Scientist: The target is a helix-turn-helix transcriptional regulator from Halapricum desulfuricans: MPQSFQEVAAAEPDPDQALAIVFGLNGSERTAYAALCESDEPMSVQELADELDCALTTAYRIVDTLEAHRLVESKIIRDSTCQRSVYEAADPAVVAERMEAQVDQAYTDCRNAVETFATDPVADCGLFESGDRK

The starting binder is a nanobody: QVQLQESGGGLVQAGGSLRLSCAASGNLSGLDDMGWYRQAPGKERELVAGILNDGLPLYADSVKGRFTISRDNAKNTVYLQMNSLKPEDTAVYYCAVKLLLRDGDGRTAYYWGQGTQVTVSS

This is the structural model for those sequences.
């Protein structure tokens, strides 16, 4: 469920909650991101599924979501006879910059909507100024 | 660019079988996962089956044991064998391929087929 501004302001969000607020990540997705951040090496989708104790298809969908938000990067690695995809967390500083930009844009949009509210000709019940506007 | 040629859809009775195929061509540099998604009317597109670059298959719970995915890397073709079909499998099935973009900061791109209708009558 989307959070209202009042709920967000009252919650004093920490970095984990910032991911939920900015990107809409659920708990499993945030846990997966944290596991990738803490890992010394990039992880395959099978390794992530094992770490999270979840089905392979679940880990795959989580990685897709994280990729869509550019929170993880994929690489193809090769060993002697095969190649496989592995995933690592994007640089937290880069992620933080993008989150800041999204917050700034949301603030600007909300402020513009608030300013427009007083000039919107919401006719009808007499709660607004009578006669001419202003 | 990447072209996807799908075939194998159609109308089948419940309990029947169909085999979908999808051949990828064009600039396949960075080709990674291949798979099948489906979308029924009024529903979101969902992953049906995927096959990873290393050959590891994955399946949605609703199709496990009934569907089998495979790929032929020499032909860049992915197949979906669909057995024991149910009316709930009725959907448009989309071939998808995922490419790792070179110099794209680990970014990927999805390419989609035009979709093929699978209709399972009761």
């Amino acid at each position: 469920m989307p959070q209202s501004f009042q709920e967000v302001a009252a919650a004093e969000p920490d970095p984990d909650q910032a991911l939920a607020i900015v990107f809409g990540l659920n708990g499993s997705e945030r846990t997966a991101y944290a596991a990738l951040c803490e890992s010394d090496e990039p992880m395959s989708v099978q390794e992530l599924a094992d770490e999270l104790d979840c089905a392979l298809t679940t880990a795959y969908r989580i990685v897709d979501t994280l990729e869509a938000h550019r929170l993880v990067e994929s690489k193809i690695i090769r060993d002697s006879t095969c190649q496989r995809s592995v995933y690592e967390a994007a640089d937290p500083a880069v992620v933080a910059e993008r989150m800041e930009a999204q917050v700034d844009q949301a603030y600007t949009d909300c402020r513009n909507a608030v300013e427009t509210f007083a000039t919107d000709p919401v006719a009808d019940c007499g709660l607004f100024e009578s006669g001419d506007r202003k | 660019q990447v072209q996807l040629q799908e075939s194998g859809g159609g109308l089948v009775q419940a309990g029947g079988s169909l085999r979908l195929s999808c051949a990828a061509s064009g600039n396949l540099s960075g080709l990674d996962d291949m798979g099948w998604y489906r979308q029924a009317p009024g529903k979101e597109r969902e992953l049906v089956a995927g096959i990873l670059n290393d050959g590891l298959p994955l399946y949605a719970d609703s199709v496990k044991g009934r569907f089998t995915i495979s790929r032929d890397n020499a032909k860049n073709t992915v197949y979906l064998q669909m057995n024991s079909l149910k009316p709930e499998d009725t959907a448009v099935y989309y071939c998808a391929v995922k490419l790792l973009l070179r110099d794209g900061d680990g970014r990927t791109a999805y390419y989609w087929g035009q979709g093929t209708q699978v209709t399972v009558s009761s």

How does it sit, numbering each chain sequentially rather than by an antibody scheme?

Colleague: Every structure and outcome here is predicted, not measured. Binder D33, L47, L52 and L58 gather around Y60 on a target helix. Binder L100 lies against target strand residues S74, K75 and I76, while binder K98 forms a salt bridge with target E67.

Scientist: How do you rate L100T, D105N and T108L in the binder's CDR3? L100 has that strand contact, D105 grazes target E73, and T108 brushes target E67 and S74.

Colleague: Very harmful, most likely. No reliable binding arrangement emerges. Threonine may be too small to cover the strand, though any of the three could be responsible.

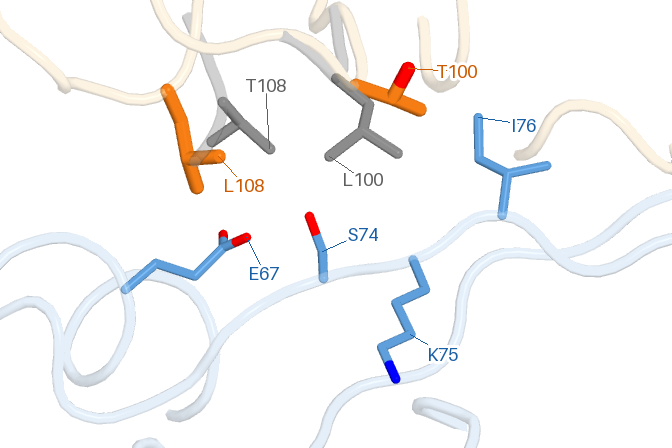
L100T and T108L are overlaid on the earlier pose, with old side chains gray, new ones orange, and target E67, S74, K75 and I76 blue. In every panel, a dashed line is a polar contact in that particular model; only those that persist from model to model count as bonds in the text.

Scientist: Do D54S, Y59P and L100R give better affinity than the start? Besides L100's packing, CDR2's D54 rests against target R84, and Y59 just reaches target T57.

Colleague: No, far poorer predicted affinity, with no dependable placement. Arginine may be unwelcome beside target K75, and proline could distort the binder's backbone.

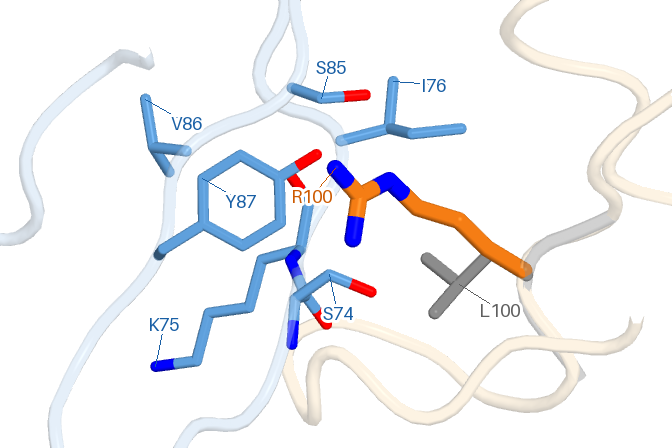
L100R is overlaid on the earlier pose beside target S74, K75 and I76.

Scientist: What does D32E alone do to the strength of the complex? This CDR1 aspartate hydrogen-bonds to target S85.

Colleague: It greatly weakens it in the prediction, leaving the pose uncertain. The charge is unchanged, so glutamate's extra reach presumably fits poorly among these particular neighbours.

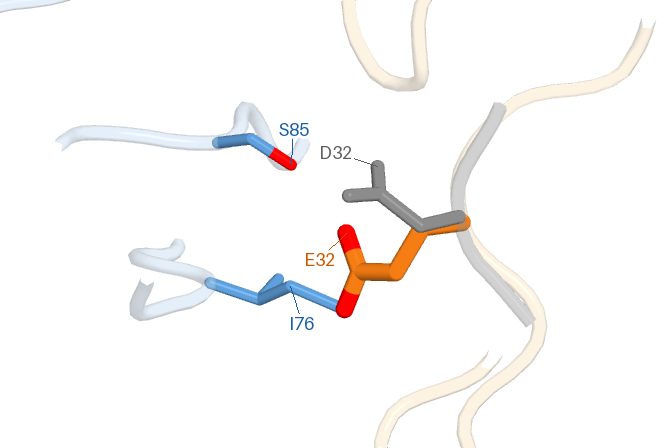
D32E is overlaid on the earlier pose near target I76 and S85.

Scientist: Are D33P, D54Y and R107Y good or bad news? Binder D33 packs and hydrogen-bonds with target Y60, D54 meets target R84, and R107 sits near the similarly charged target R70.

Colleague: Bad news: predicted binding suffers badly, and no clear pose remains. Proline may disturb CDR1 beside target Y60, and position 54 loses a negative charge near an arginine.

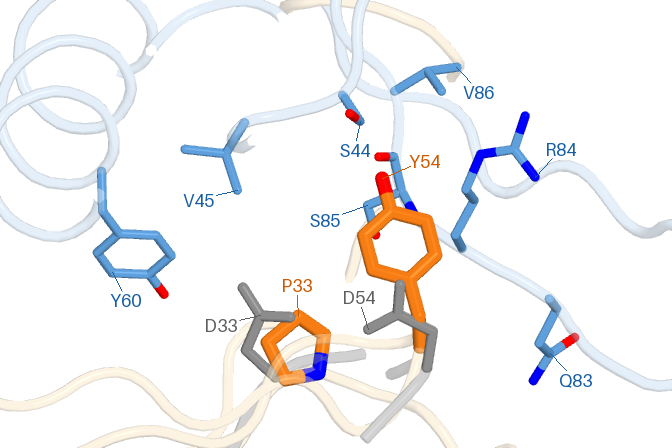
D33P and D54Y are overlaid on the earlier pose near target Y60, Q83 and R84.

Scientist: Rate Y59L, L100P and D105S. The leucine covers the target strand, while the other two skim target T57 and E73.

Colleague: Harmful, most likely. The modelled binder finds no settled position. Proline removes a backbone hydrogen-bond donor and could bend CDR3 away from the strand.

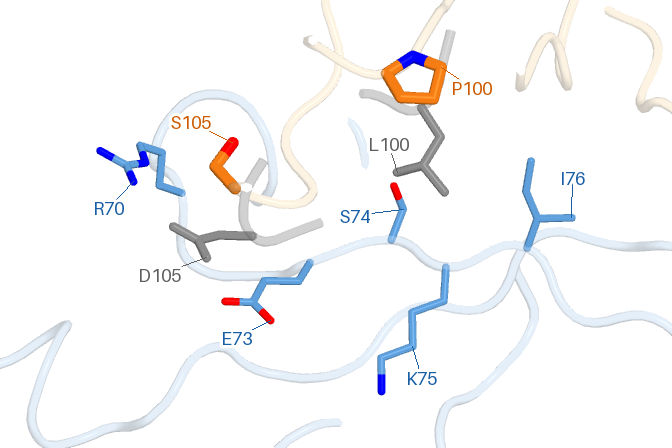
L100P and D105S are overlaid on the earlier pose near target E73, S74, K75 and I76.

Scientist: Does L100Y alone, replacing the leucine against target S74, K75 and I76, improve affinity?

Colleague: No, predicted affinity is far poorer. Without a trustworthy pose, I can only suggest that the larger ring is hard to accommodate in the otherwise unchanged binder.

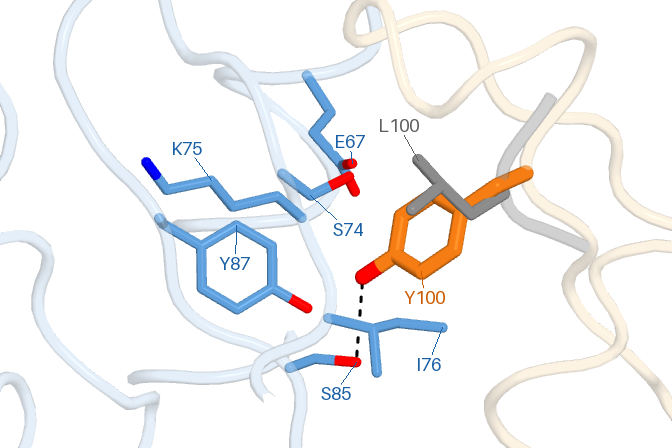
L100Y is shown with target S74, K75, I76 and S85.

Scientist: What do D33F, L100Y and Y110K do to the complex? Binder D33 hydrogen-bonds to target Y60, L100 covers the strand, and CDR3's Y110 hydrogen-bonds to target D64.

Colleague: They strengthen it in the prediction, making this the best design so far. Binder F33 packs against target Y60, Y100 against target S74 and I76, and K110 forms a salt bridge with target D64. Binder D32 gains a hydrogen bond to target Y60 as L47 leaves that ring, and binder N53 moves its hydrogen bond from target Q83 to S85.

Since L100Y fares badly alone, aromatic packing at 33, charge pairing at 110, or both probably make the difference. All three substitutions carry forward.

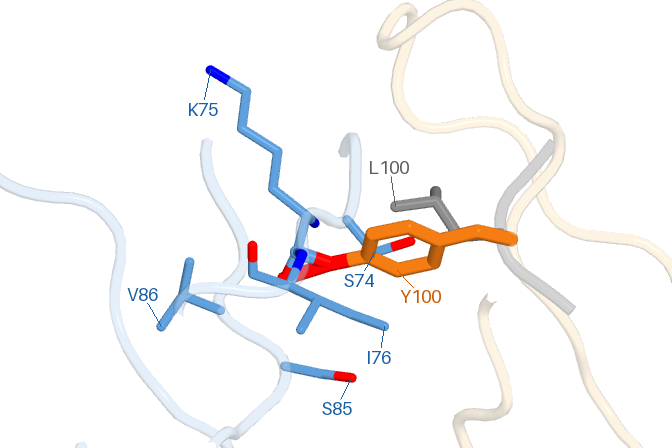
L100Y is shown with target S74, K75, I76, S85 and V86.

Scientist: On that design, what's the news for G104S? This CDR3 glycine has no lasting target contact.

Colleague: Predicted binding suffers. Serine makes no lasting contact either, so contacts don't explain it. The loop may need glycine's flexibility.

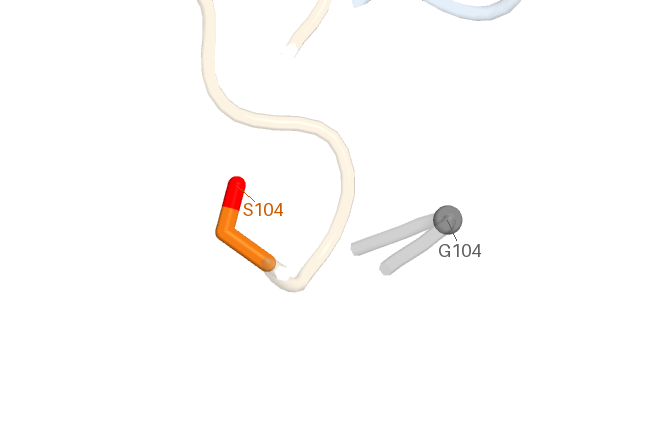
G104S is shown with the old binder overlaid on the new pose and no target residue close enough to draw.

Scientist: Rate L56Y, L58I and G106T. Both binder leucines touch the target's own L56, L58 also meets target Y60, and G106 grazes target E73 and S74.

Colleague: Very harmful, most likely, with no convincing modelled pose. That hydrophobic patch may favor leucine's shape, or threonine may crowd CDR3.

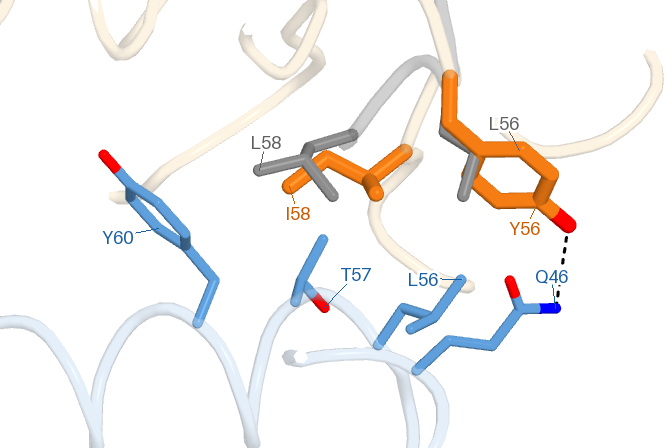
Binder L56Y and L58I are shown with target L56, T57 and Y60.

Scientist: Does P57T give better affinity than the best design so far? This CDR2 proline only brushes target L56.

Colleague: Yes, better predicted affinity, so it is kept. Threonine still only brushes that leucine, but over in CDR3, binder T108 now packs and hydrogen-bonds with target E67. Releasing proline's constraint may let the binder settle differently.

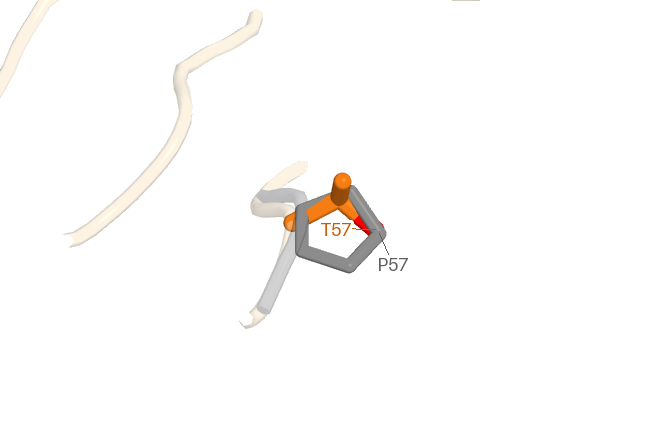
Binder P57T is shown with no target residue close enough to draw.

Scientist: What do L58F, Y59S and G106W do to the complex? Binder L58 contacts target L56, T57 and Y60, while Y59 and G106 now make backbone hydrogen bonds to target T57 and S74, respectively.

Colleague: They weaken it sharply in the prediction. F58 keeps the same partners and W106 lies against target E73, but those backbone bonds disappear. Binder D32 and L52 also lose hold of target Y60. The added bulk may displace the binder.

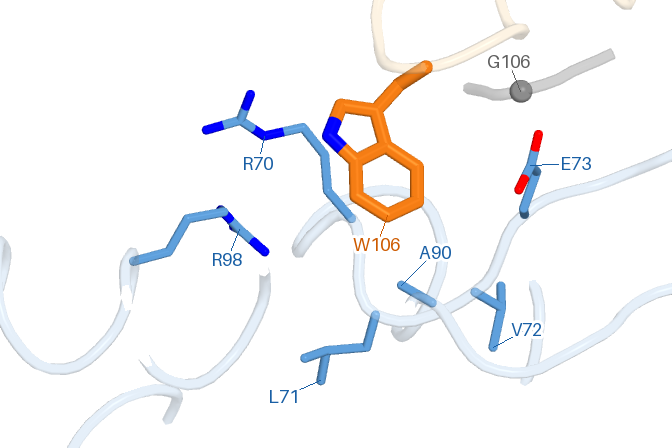
G106W is shown near target R70 and E73, with the old binder overlaid on the new pose.

Scientist: Are D32G, L56I and L58V good or bad news? Binder D32 hydrogen-bonds to target Y60 and S85, and the leucines cover the patch around target L56.

Colleague: Bad news: expected binding falls steeply, and the placement becomes unreliable. Glycine cannot make those side-chain bonds, and beta-branched residues may fill the patch poorly.

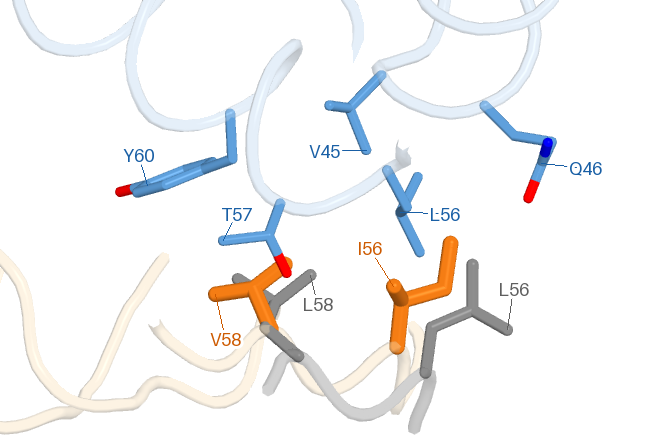
Binder L56I and L58V are shown with target L56, T57 and Y60.

Scientist: Rate F33Y, Y59V and D105R. Binder F33 rests on target Y60, Y59 has its backbone bond to target T57, and D105 skims target S74 and K75.

Colleague: Very harmful, by the prediction. Y33 still meets target Y60, but V59 hardly reaches target T57, and binder L58 loses that residue. Hydrogen bonds from binder D32 to target Y60 and binder N53 to target S85 also go. The added hydroxyl might disturb this network, but its effect isn't isolated.

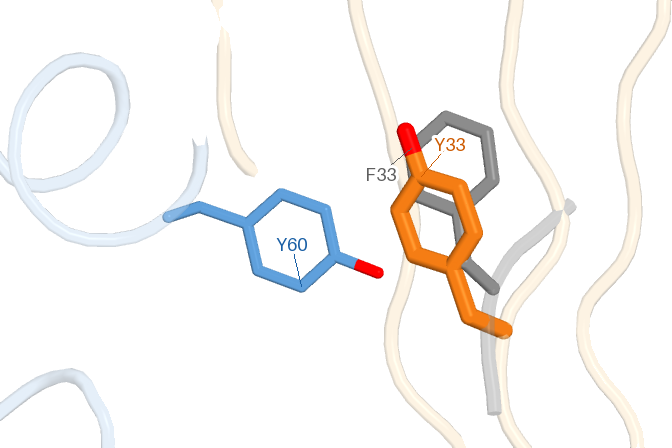
F33Y is shown beside target Y60.

Scientist: Do L31F and D32E improve affinity? In CDR1, L31 has no consistent target contact, and D32 bonds to target Y60 and S85.

Colleague: Yes, predicted affinity improves, giving a new best design so far. E32 packs against target Y60 and hydrogen-bonds to target Y60 and Y87, despite the like charge of target E67 nearby. Binder Y100 gains a hydrogen bond to target S74 as G106 loses one. F31 makes no consistent contact.

D32E alone hurts the starting design, so its longer reach seems to need the right surroundings, whether F31 or the earlier substitutions supply them.

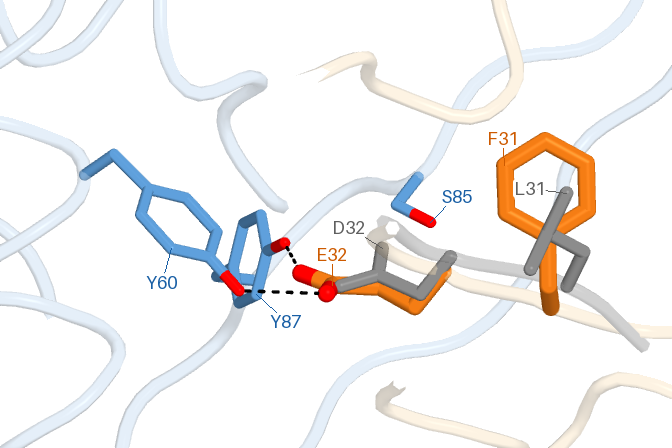
L31F and D32E are shown with target Y60, S85 and Y87.

Scientist: With those kept, what do D54Q and D105H do to the complex? Binder D54 lies against target R84, and D105 now has no stable contact.

Colleague: They greatly weaken the modelled complex. Q54 still meets target R84 and H105 grazes target E73, but binder Y100 loses its bond to target S74. Removing the negative charge beside the arginine may cost attraction even though packing survives.

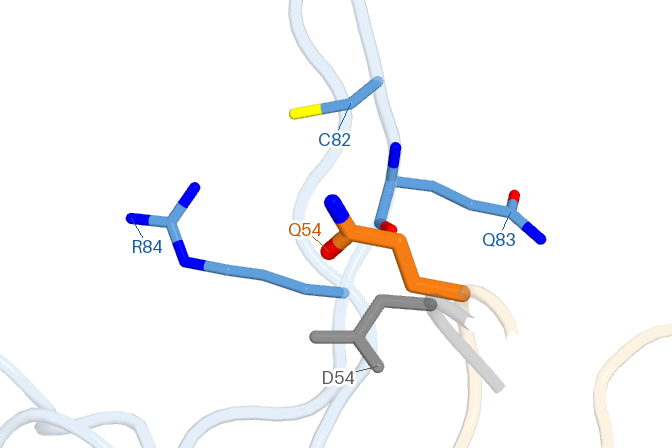
D54Q is shown with target C82, Q83 and R84.

Scientist: What's the news for binder G30W, T57I and G106F? All replace light contacts: G30 with target I76, T57 with target L56, and G106 with target E67, S74 and K75.

Colleague: Predicted binding suffers severely, with no credible pose. Large rings in place of two glycines could crowd the interface or restrict the loops.

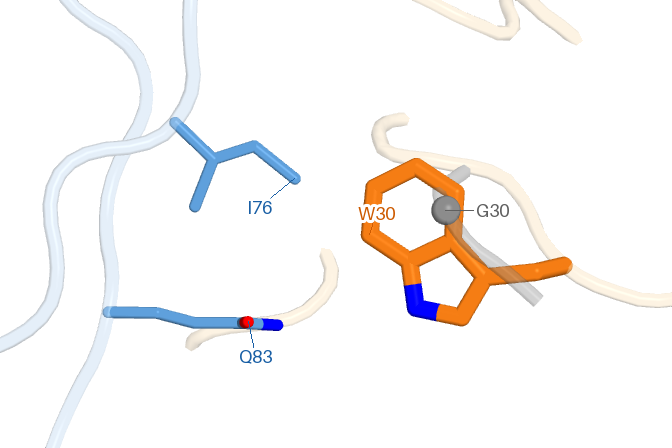
G30W is overlaid on the earlier pose near target I76 and Q83.

Scientist: Rate R107Y alone. This CDR3 arginine currently has no steady partner on the target.

Colleague: Neutral, most likely, so it isn't kept. The modelled tyrosine lies against target R70 and E73, and binder T108 adds a backbone hydrogen bond to target E67. Extra contacts need not raise predicted affinity.

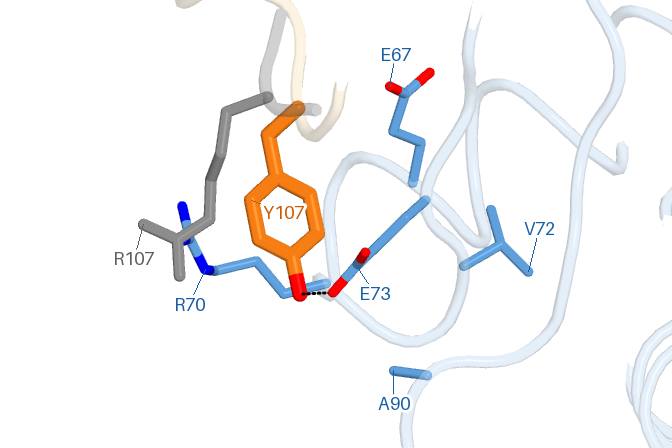
R107Y is shown with target E67, R70 and E73.

Scientist: Does F33N improve affinity? It replaces the binder's ring against target Y60.

Colleague: No, predicted affinity is far poorer, and the pose is unresolved. This lone substitution suggests that a small polar side chain cannot replace phenylalanine's packing here.

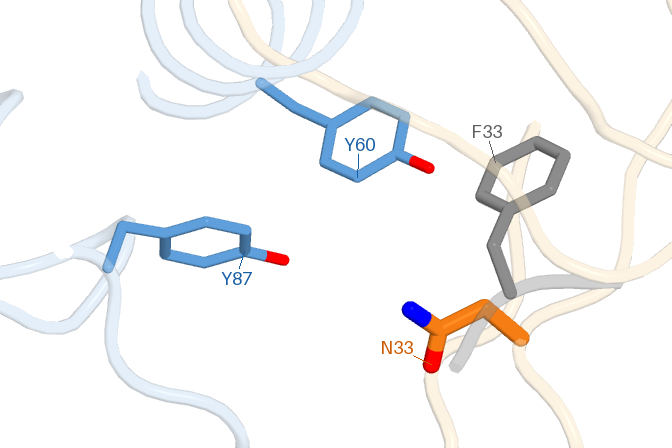
F33N is overlaid on the earlier pose near target Y60 and Y87.

Scientist: Which design is best overall?

Colleague: The one carrying L31F, D32E, D33F, P57T, L100Y and Y110K, predicted to bind far better than the start and with a confident interface: QVQLQESGGGLVQAGGSLRLSCAASGNLSGFEFMGWYRQAPGKERELVAGILNDGLTLYADSVKGRFTISRDNAKNTVYLQMNSLKPEDTAVYYCAVKLYLRDGDGRTAKYWGQGTQVTVSS

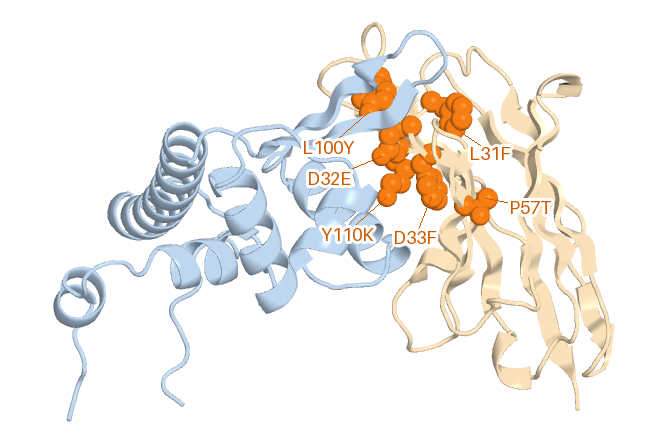
The whole final complex is shown with the target pale blue, the binder pale orange, and side chains that differ from the start as orange spheres.

Scientist: So what does this target want from a binder?

Colleague: The predictions favor surrounding target Y60 with binder phenylalanine at 33, leucines at 52 and 58, and a hydrogen-bonding acid at 32. Binder L56 extends that hydrophobic surface. The target's acidic D64 and E67 suit binder lysines at 98 and 110, supported by hydrogen bonds from Y37 and T108. Along the target strands, binder Y100 supplies packing and hydrogen bonds, N53 bonds to target Q83 and S85, and D54 sits against target R84.

They disfavor a small polar replacement for binder F33 and serine at 104. Designs that introduce prolines, enlarge other loop glycines, or replace binder D54, L58 or Y59 also fare poorly, though those changes come only in groups. Context matters too: binder Y100 and E32 belong to the best predicted interface, yet each is harmful alone in the starting design.